# An antibody Fv against bacterial 4a-hydroxytetrahydrobiopterin dehydratase

The surface covered by this antibody consisted mainly of β-strands, an adjoining loop and part of a nearby helix of a bacterial 4a-hydroxytetrahydrobiopterin dehydratase. It offered backbone groups for hydrogen bonding amid aromatic, aliphatic and polar side chains.

Target sequence: MDISKLTNSEITEELKNRLQHWKLIENKLQASFKLTSFAESLTLIAQIGTISEKLDHHAEIWNLYDQVTLSVWSHDAGGITERDLEFAQQATSAYQAIAGRGQAYQSQTTTSPPESA

Starting antibody: VH: QVQLVQSGAEVKKPGSSVKVSCKASGGTLNKYGVSWVRQAPGQGLEWMGGIVIVFDIINYAQKFQGRVTITADESTSTAYMELSSLRSEDTAVYYCARNGLYRLGGIYILLQYFLIWGQGTTVTVSS VL: QSALTQPASVSASPGQSITISCTGTSSDVGNLKFVSWYQQHPGKAPKLLIFDVSNRASGVSHRFSGSKSGNTASLTISGLQAEDEADYYCASPASGPQYVFGTGTKVTVL

Structure prediction before any mutation:
């Protein structure tokens, strides 16, 4: 388990380079993902649950209908570590896979990822 | 136990703005969704928008997009709704309402109904 | 988002049963999985009666029940009493997220 706290400069560079959906707010990584339906929100939440168990690292998961907000940090390090960044990356990939899935009823070209909060 | 207390009645001229407050008593708004719902005289309920205060995430009804601004002050557990460019049709009672919240092992679900409502704020727009 | 359509009024005598319909006009609202029902007496804020189609809020009489069939949710008031004279609204979340109230039904106790 990586317990090394990252500097704000290191975090900001990672968010800018590969985690554009995510913000550093009050020593936590936060992102909001908008899906096209409540069912897609539940799908994302289930995949976040799988990611959390795989990494042994858990976020707060907030749901309001078709919207999912994640807040993650390393309590034992008192800030953000590489594990938080890995969680954020895998969560983002899960969201992109769901948002990129076209269905016959809803075309992939009309389903855009929600704008980052 | 928890009550939502809204600011008092307002009389406004067309073209002006009104800002209504909604403060929790005996609890908090900060972990919840707070919605604004209006009701013109003799008319039905109309959702205007809502905020999840802890994240400052705001959603507006399409009809009010561009005229309504919803904000909050987390330190005072108070939500605000400001309606600009007032018209006589904006004469109504304005309610705030709080979503329910379900928590399960780090998962927080804002429920799809309003258990707790403010007393309402009457806004009269007279020409 | 499309409005939820309710009858404008319903009336009945004390002790009778009434049913208020709530019909969605779009696929998001038409699913009605999260329909809630509110009672509003004159001059008062709305009060939650039913959530998630059929669950009674705490303290609500068993005379109130909710159901759904297809794109129509229903609120049934059995054993009608004078105090049930009020306006009734269904409501549902919609994509956005958005929230939609029904057109409202005035219940008159004869």

All structures were modelled, and each mutation's effect was inferred from the predicted interface rather than measured. Binder residues are marked HC (heavy chain) or LC (light chain), and unmarked residues are the target's. Numbering is sequential along each chain.

In the starting model, CDR-H3 lay along a target strand, with HC Gly106, HC Tyr108 and HC Leu110 making backbone hydrogen bonds to the stretch from Ile61 to Asn63. HC Lys31, HC Phe55 and HC Tyr108 surrounded Trp62, while HC Gln112, LC Phe34 and LC Pro93 met Tyr65.

## HC Gly106Asn

Incorporating HC Gly106Asn was predicted to boost affinity. The asparagine kept glycine's backbone bond to Ile61 and added a hydrogen bond to the backbone of Ala59, probably securing more of the loop against the target. This variant became the running best.

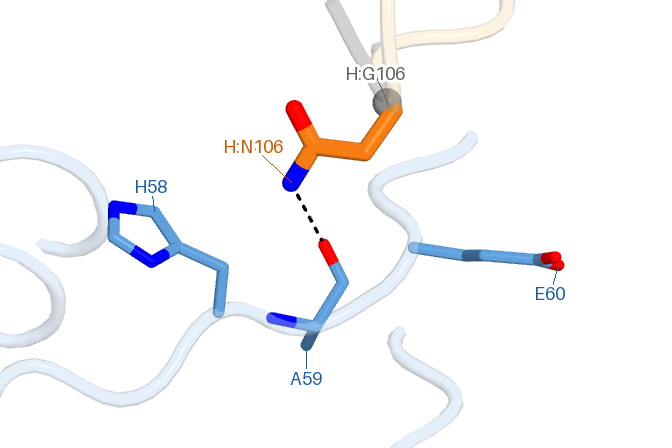
HC Gly106Asn beside His58, Ala59 and Glu60, with the old residue gray, the new one orange and the target's residues blue. Dashes in these pictures mark polar contacts in a single prediction; the text follows the consensus of the predictions, so the two can differ.

## HC Val54Leu, HC Leu101Val, HC Ile107Thr and HC Tyr108Phe

Relative to the running best, these mutations made a poorer predicted binder and were dropped. HC Thr107 and HC Phe108 preserved their predecessors' contacts. Trp62 gained HC Val101 and HC Val52 as partners but lost HC position 54 and HC Lys31, while HC Phe55 left Gln30 and Thr69. The losses may have outweighed the gains, though no single mutation could be blamed.

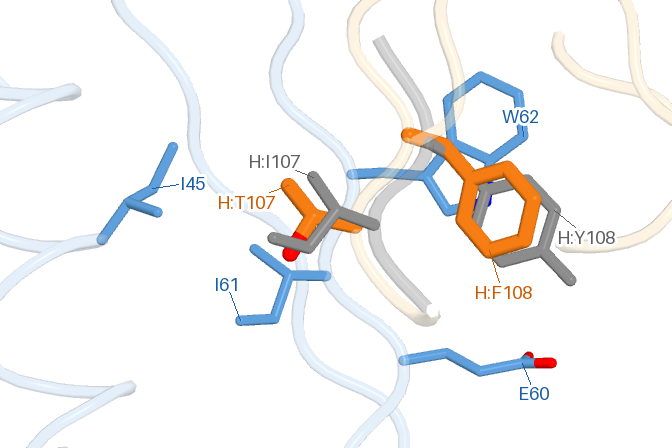
HC Tyr108Phe and HC Ile107Thr with Ile45, Glu60, Ile61 and Trp62.

## HC Phe55Asn, HC Ile57Val, LC Pro93Ile and LC Gly96Asn

With these mutations, predicted binding was essentially untouched. HC Asn55 exchanged the ring's broad packing, including against Trp62, for a backbone hydrogen bond to Gln30. LC Ile93 reached Leu64 as well as Tyr65, and the other mutated positions kept their partners. Elsewhere, HC Val52 met Trp62 and HC Gln112 left Tyr65. Gains and losses perhaps cancelled, and the running best stood.

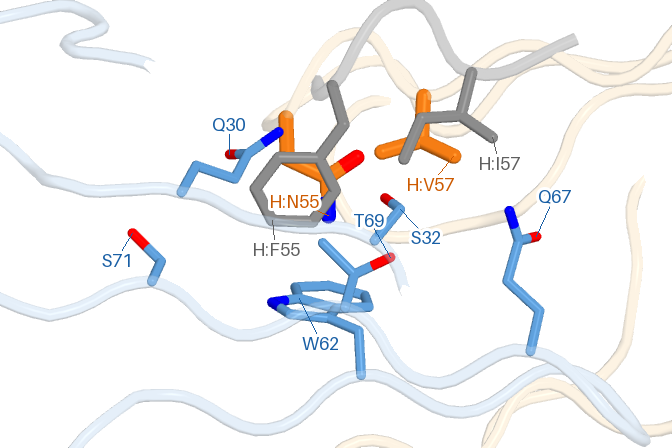
HC Phe55Asn and HC Ile57Val near Gln30, Trp62, Thr69 and Ser71.

## LC Ala94Ile

The LC Ala94Ile variant was predicted to bind about as well and was not kept. Both side chains only grazed Tyr65, so the extra bulk apparently found little to grip. LC Pro97 gained contact with Tyr65, while HC Phe55 lost Ser71.

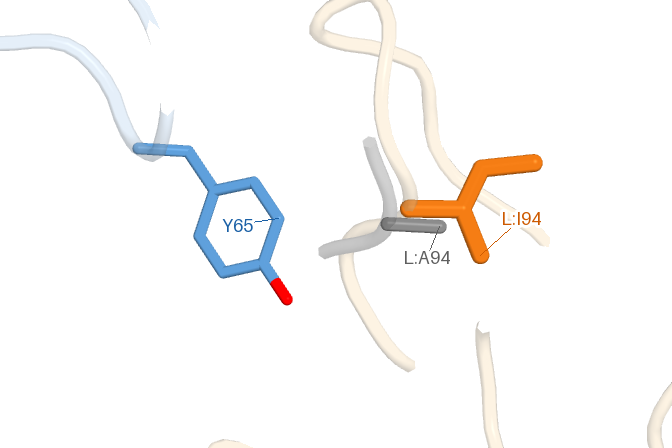
LC Ala94Ile beside Tyr65.

## LC Gly30Glu

For LC Gly30Glu, the direction of predicted binding was upward. Neither residue at this CDR-L1 position touched the target consistently, so the contacts did not explain the gain. The mutation joined HC Gly106Asn in the running best.

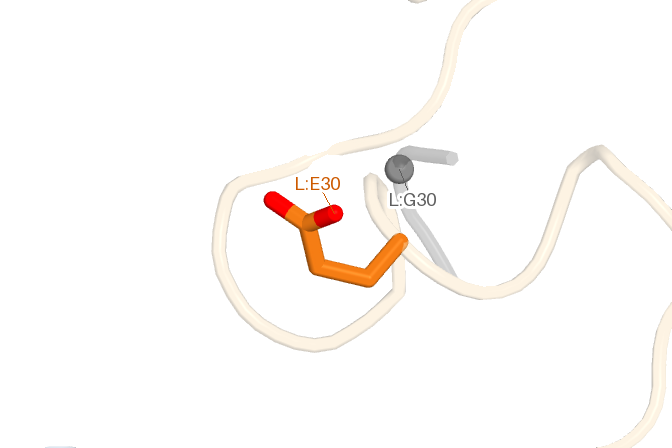
LC Gly30Glu, with the old binder laid onto the new pose and no target residue close enough to draw.

## HC Ile57Gly, HC Asn106Asp, HC Ile107Ala and LC Pro97Ser

Incorporating this set reduced predicted affinity, and it was discarded. LC Ser97 added hydrogen bonds to Leu64, Asp66 and Gln67, and HC Ala107 still touched Ile61. However, HC Gly57 gave up Thr69, HC Asp106 bonded to His58 instead of the Ala59 backbone, and HC Asn59 lost its bonds to Lys34 and Gln67. New hydrogen bonds must repay the cost of displacing water, which may be why these did not compensate.

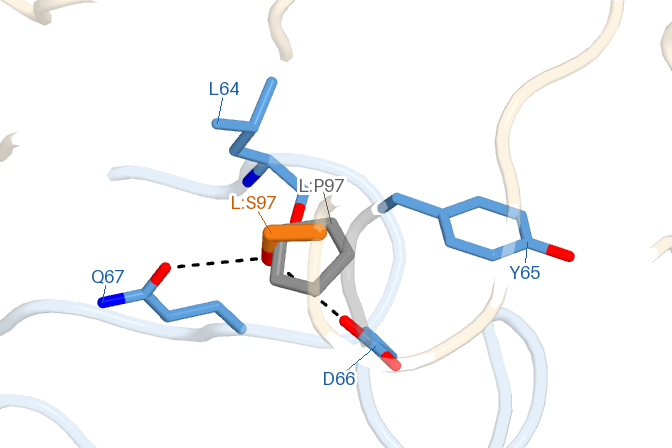
LC Pro97Ser with Leu64, Tyr65, Asp66 and Gln67.

## HC Gln112Arg

Compared with the running best, HC Gln112Arg gave a weaker binder in the model and was rejected. Arginine lay against Tyr65 as glutamine had, but the hydrogen bond from LC Ser95 to Asp66 disappeared. The longer, charged side chain may have disturbed the neighbouring light-chain contacts.

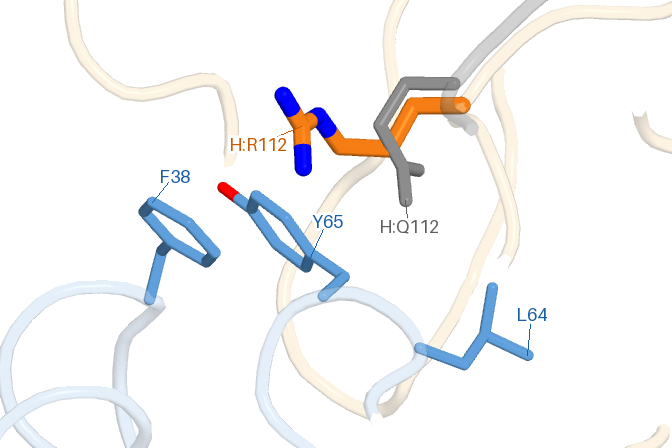
HC Gln112Arg with Phe38, Leu64 and Tyr65.

## HC Tyr108His

When HC Tyr108His was made, computed binding stayed about the same. Histidine retained the backbone bonds to Ile61 and Asn63 and the contact with Trp62, and it hydrogen-bonded to Glu60 where tyrosine had rested against it. The smaller ring seemed an adequate substitute, but the running best kept tyrosine.

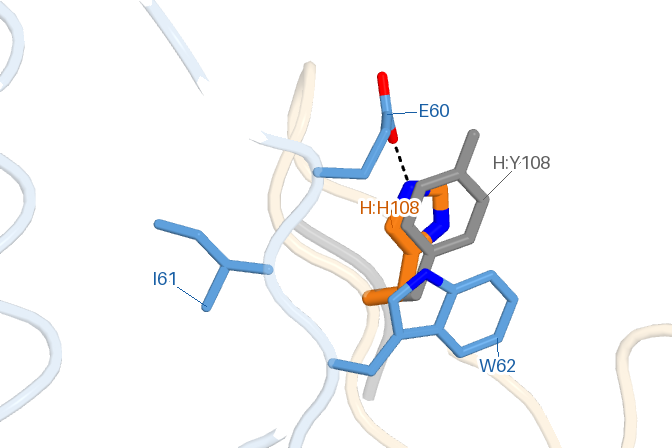
HC Tyr108His with Glu60, Ile61 and Trp62.

## HC Leu101Glu

The HC Leu101Glu variant was expected to bind worse and was set aside. Leucine had brushed Trp62, whereas glutamate found no lasting partner, although HC Leu110 now touched that ring. A carboxylate may be costly in these largely nonpolar surroundings.

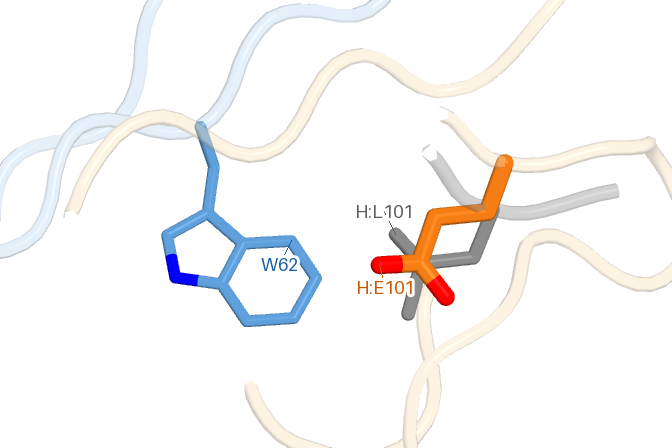
HC Leu101Glu near Trp62.

## HC Lys31Arg, HC Ile107Tyr, LC Pro93Leu and LC Gly96Phe

Together, these mutations sent predicted binding sharply downward. HC Arg31 formed a salt bridge with Glu60 but approached the positively charged Lys28. HC Tyr107 reached Ile45 and Asn63, LC Phe96 spread over Leu64, Asp66 and Gln67, and LC Leu93 stayed on Tyr65.

The pose shifted, however, and both the HC Asn106 bond to Ala59 and the HC Asn59 bonds to Lys34 and Gln67 were lost. The added bulk plausibly pushed the antibody out of alignment. None of the mutations was kept.

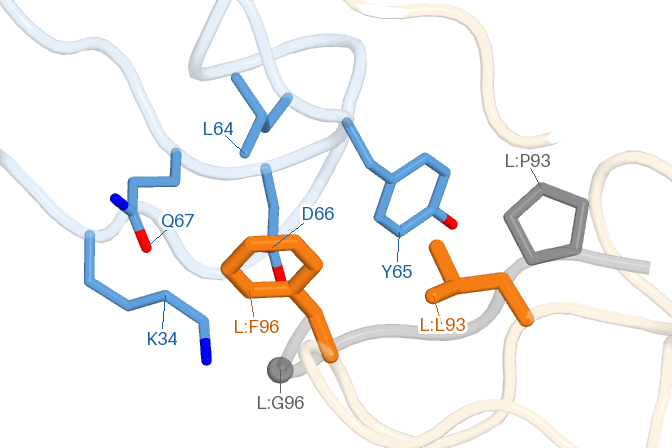
LC Gly96Phe and LC Pro93Leu with Lys34 and Leu64 through Gln67.

## HC Leu101Gly, HC Tyr108Phe, LC Asn31Gly and LC Pro93Leu

Incorporating these mutations greatly reduced modelled affinity, so the running best stood. HC Phe108 and LC Leu93 maintained the earlier contacts, and neither glycine engaged the target. HC Asn59 and LC Ser95 lost their hydrogen bonds to the target, while HC Lys31 gained a salt bridge to Glu60 and HC Leu110 reached Trp62. The glycines may have loosened their loops, but their effect was not isolated.

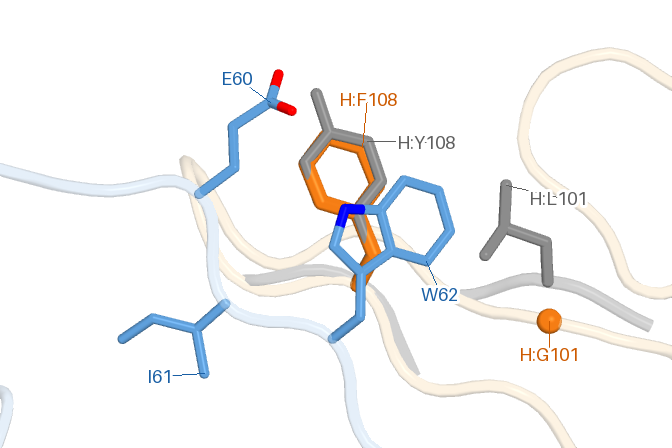
HC Tyr108Phe and HC Leu101Gly with Glu60, Ile61 and Trp62.

## HC Ile57Met, HC Asn99Ser, HC Asn106Phe and HC Gln112Arg

Relative to the running best, this combination made a far poorer predicted binder and was dropped. HC Phe106 leaned on His58, but its ring could not replace the hydrogen bond to Ala59. HC Met57 touched Gln67 instead of Thr69, HC Ser99 lost a faint contact with Leu64, and HC Asn59 again lost its bonds. HC Arg112, already unfavorable alone, now only skimmed Tyr65. Several losses probably added up.

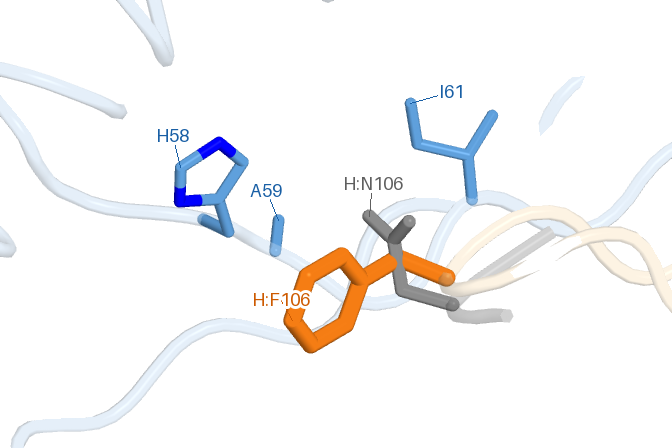
HC Asn106Phe with His58, Ala59 and Ile61.

## HC Lys31Ile, HC Ile109Asp, LC Phe34Arg and LC Pro93Arg

With these mutations, binding was predicted to be severely compromised, and none was retained. The antibody could not be placed reliably, so its new contacts were unknown. LC Phe34 had covered Phe38 and shared Tyr65 with LC Pro93. Crowding positive charges onto that aromatic patch was one possible cause.

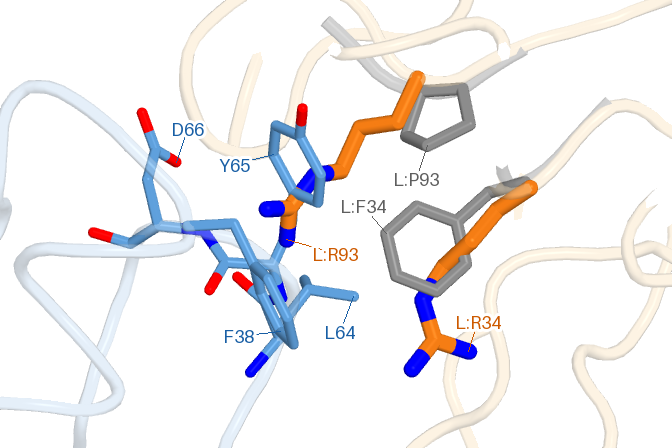
LC Pro93Arg and LC Phe34Arg laid onto the earlier design's pose, with Phe38, Leu64, Tyr65 and Asp66.

## HC Gly33Leu, HC Leu111Thr, LC Pro93Val and LC Pro97Ala

This variant was predicted to bind better and became the running best. HC Leu33 reached Leu64, where glycine had made no stable contact, and HC Leu101 settled against Trp62. LC Val93 kept Tyr65, LC Ala97 kept Leu64 but released Gln67, and HC position 111 still had no regular partner.

HC Phe55 lost Ser71 and HC Asn59 lost Lys34, but HC Glu74 also moved away from the like-charged Glu26. Better burial of Leu64 and Trp62 was a plausible reason for the gain, although the credit belonged to the whole set.

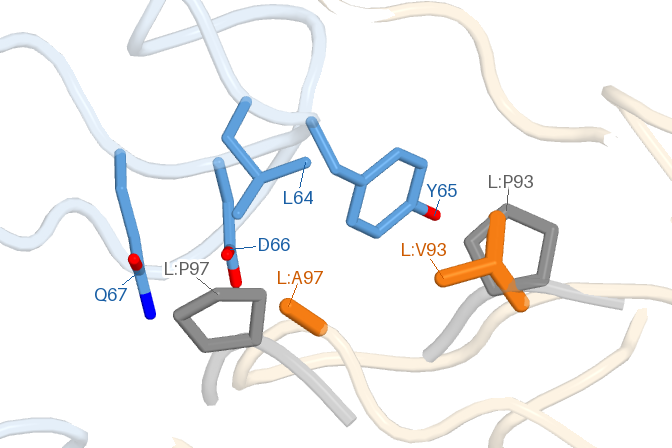
LC Pro97Ala and LC Pro93Val with Leu64, Tyr65, Asp66 and Gln67.

## The resulting antibody and what the target wants

The overall best design carried HC Gly33Leu, HC Gly106Asn, HC Leu111Thr, LC Gly30Glu, LC Pro93Val and LC Pro97Ala. Its interface was modelled with confidence, and it was predicted to bind far better than the starting antibody.

Final antibody: VH: QVQLVQSGAEVKKPGSSVKVSCKASGGTLNKYLVSWVRQAPGQGLEWMGGIVIVFDIINYAQKFQGRVTITADESTSTAYMELSSLRSEDTAVYYCARNGLYRLGNIYILTQYFLIWGQGTTVTVSS VL: QSALTQPASVSASPGQSITISCTGTSSDVENLKFVSWYQQHPGKAPKLLIFDVSNRASGVSHRFSGSKSGNTASLTISGLQAEDEADYYCASVASGAQYVFGTGTKVTVL

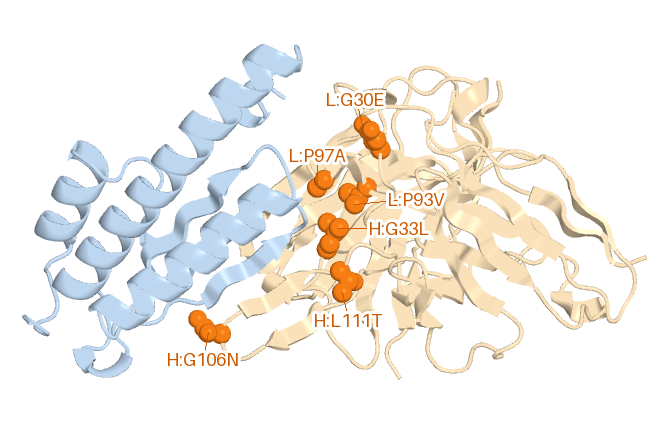
The final complex, with the target pale blue, the binder pale orange and side chains that differ from the start as orange spheres.

The predictions favored a CDR-H3 backbone paired with Ile61 and Asn63 through HC positions 106, 108 and 110, with asparagine at HC 106 also reaching Ala59. Trp62 was covered by a ring at HC 108, where tyrosine and histidine served about equally, together with HC Lys31, HC Phe55 and HC Leu101.

Around Leu64 and Tyr65, the favored arrangement was uncharged: leucines at HC 33 and HC 110, glutamine at HC 112, phenylalanine at LC 34, and compact nonpolar residues at LC 93 and LC 97. Glutamate was preferred to glycine at LC 30 for reasons that remained unclear.

The predictions argued directly against arginine at HC 112 and glutamate at HC 101. Less certainly, since the mutations came in groups, they discouraged new loop glycines, several bulky additions at once, and arginines facing Phe38 and Tyr65. They also favored preserving the hydrogen bonds from HC Asn59 to Gln67 and from LC Ser95 to Asp66, whose loss repeatedly accompanied weaker predicted binding.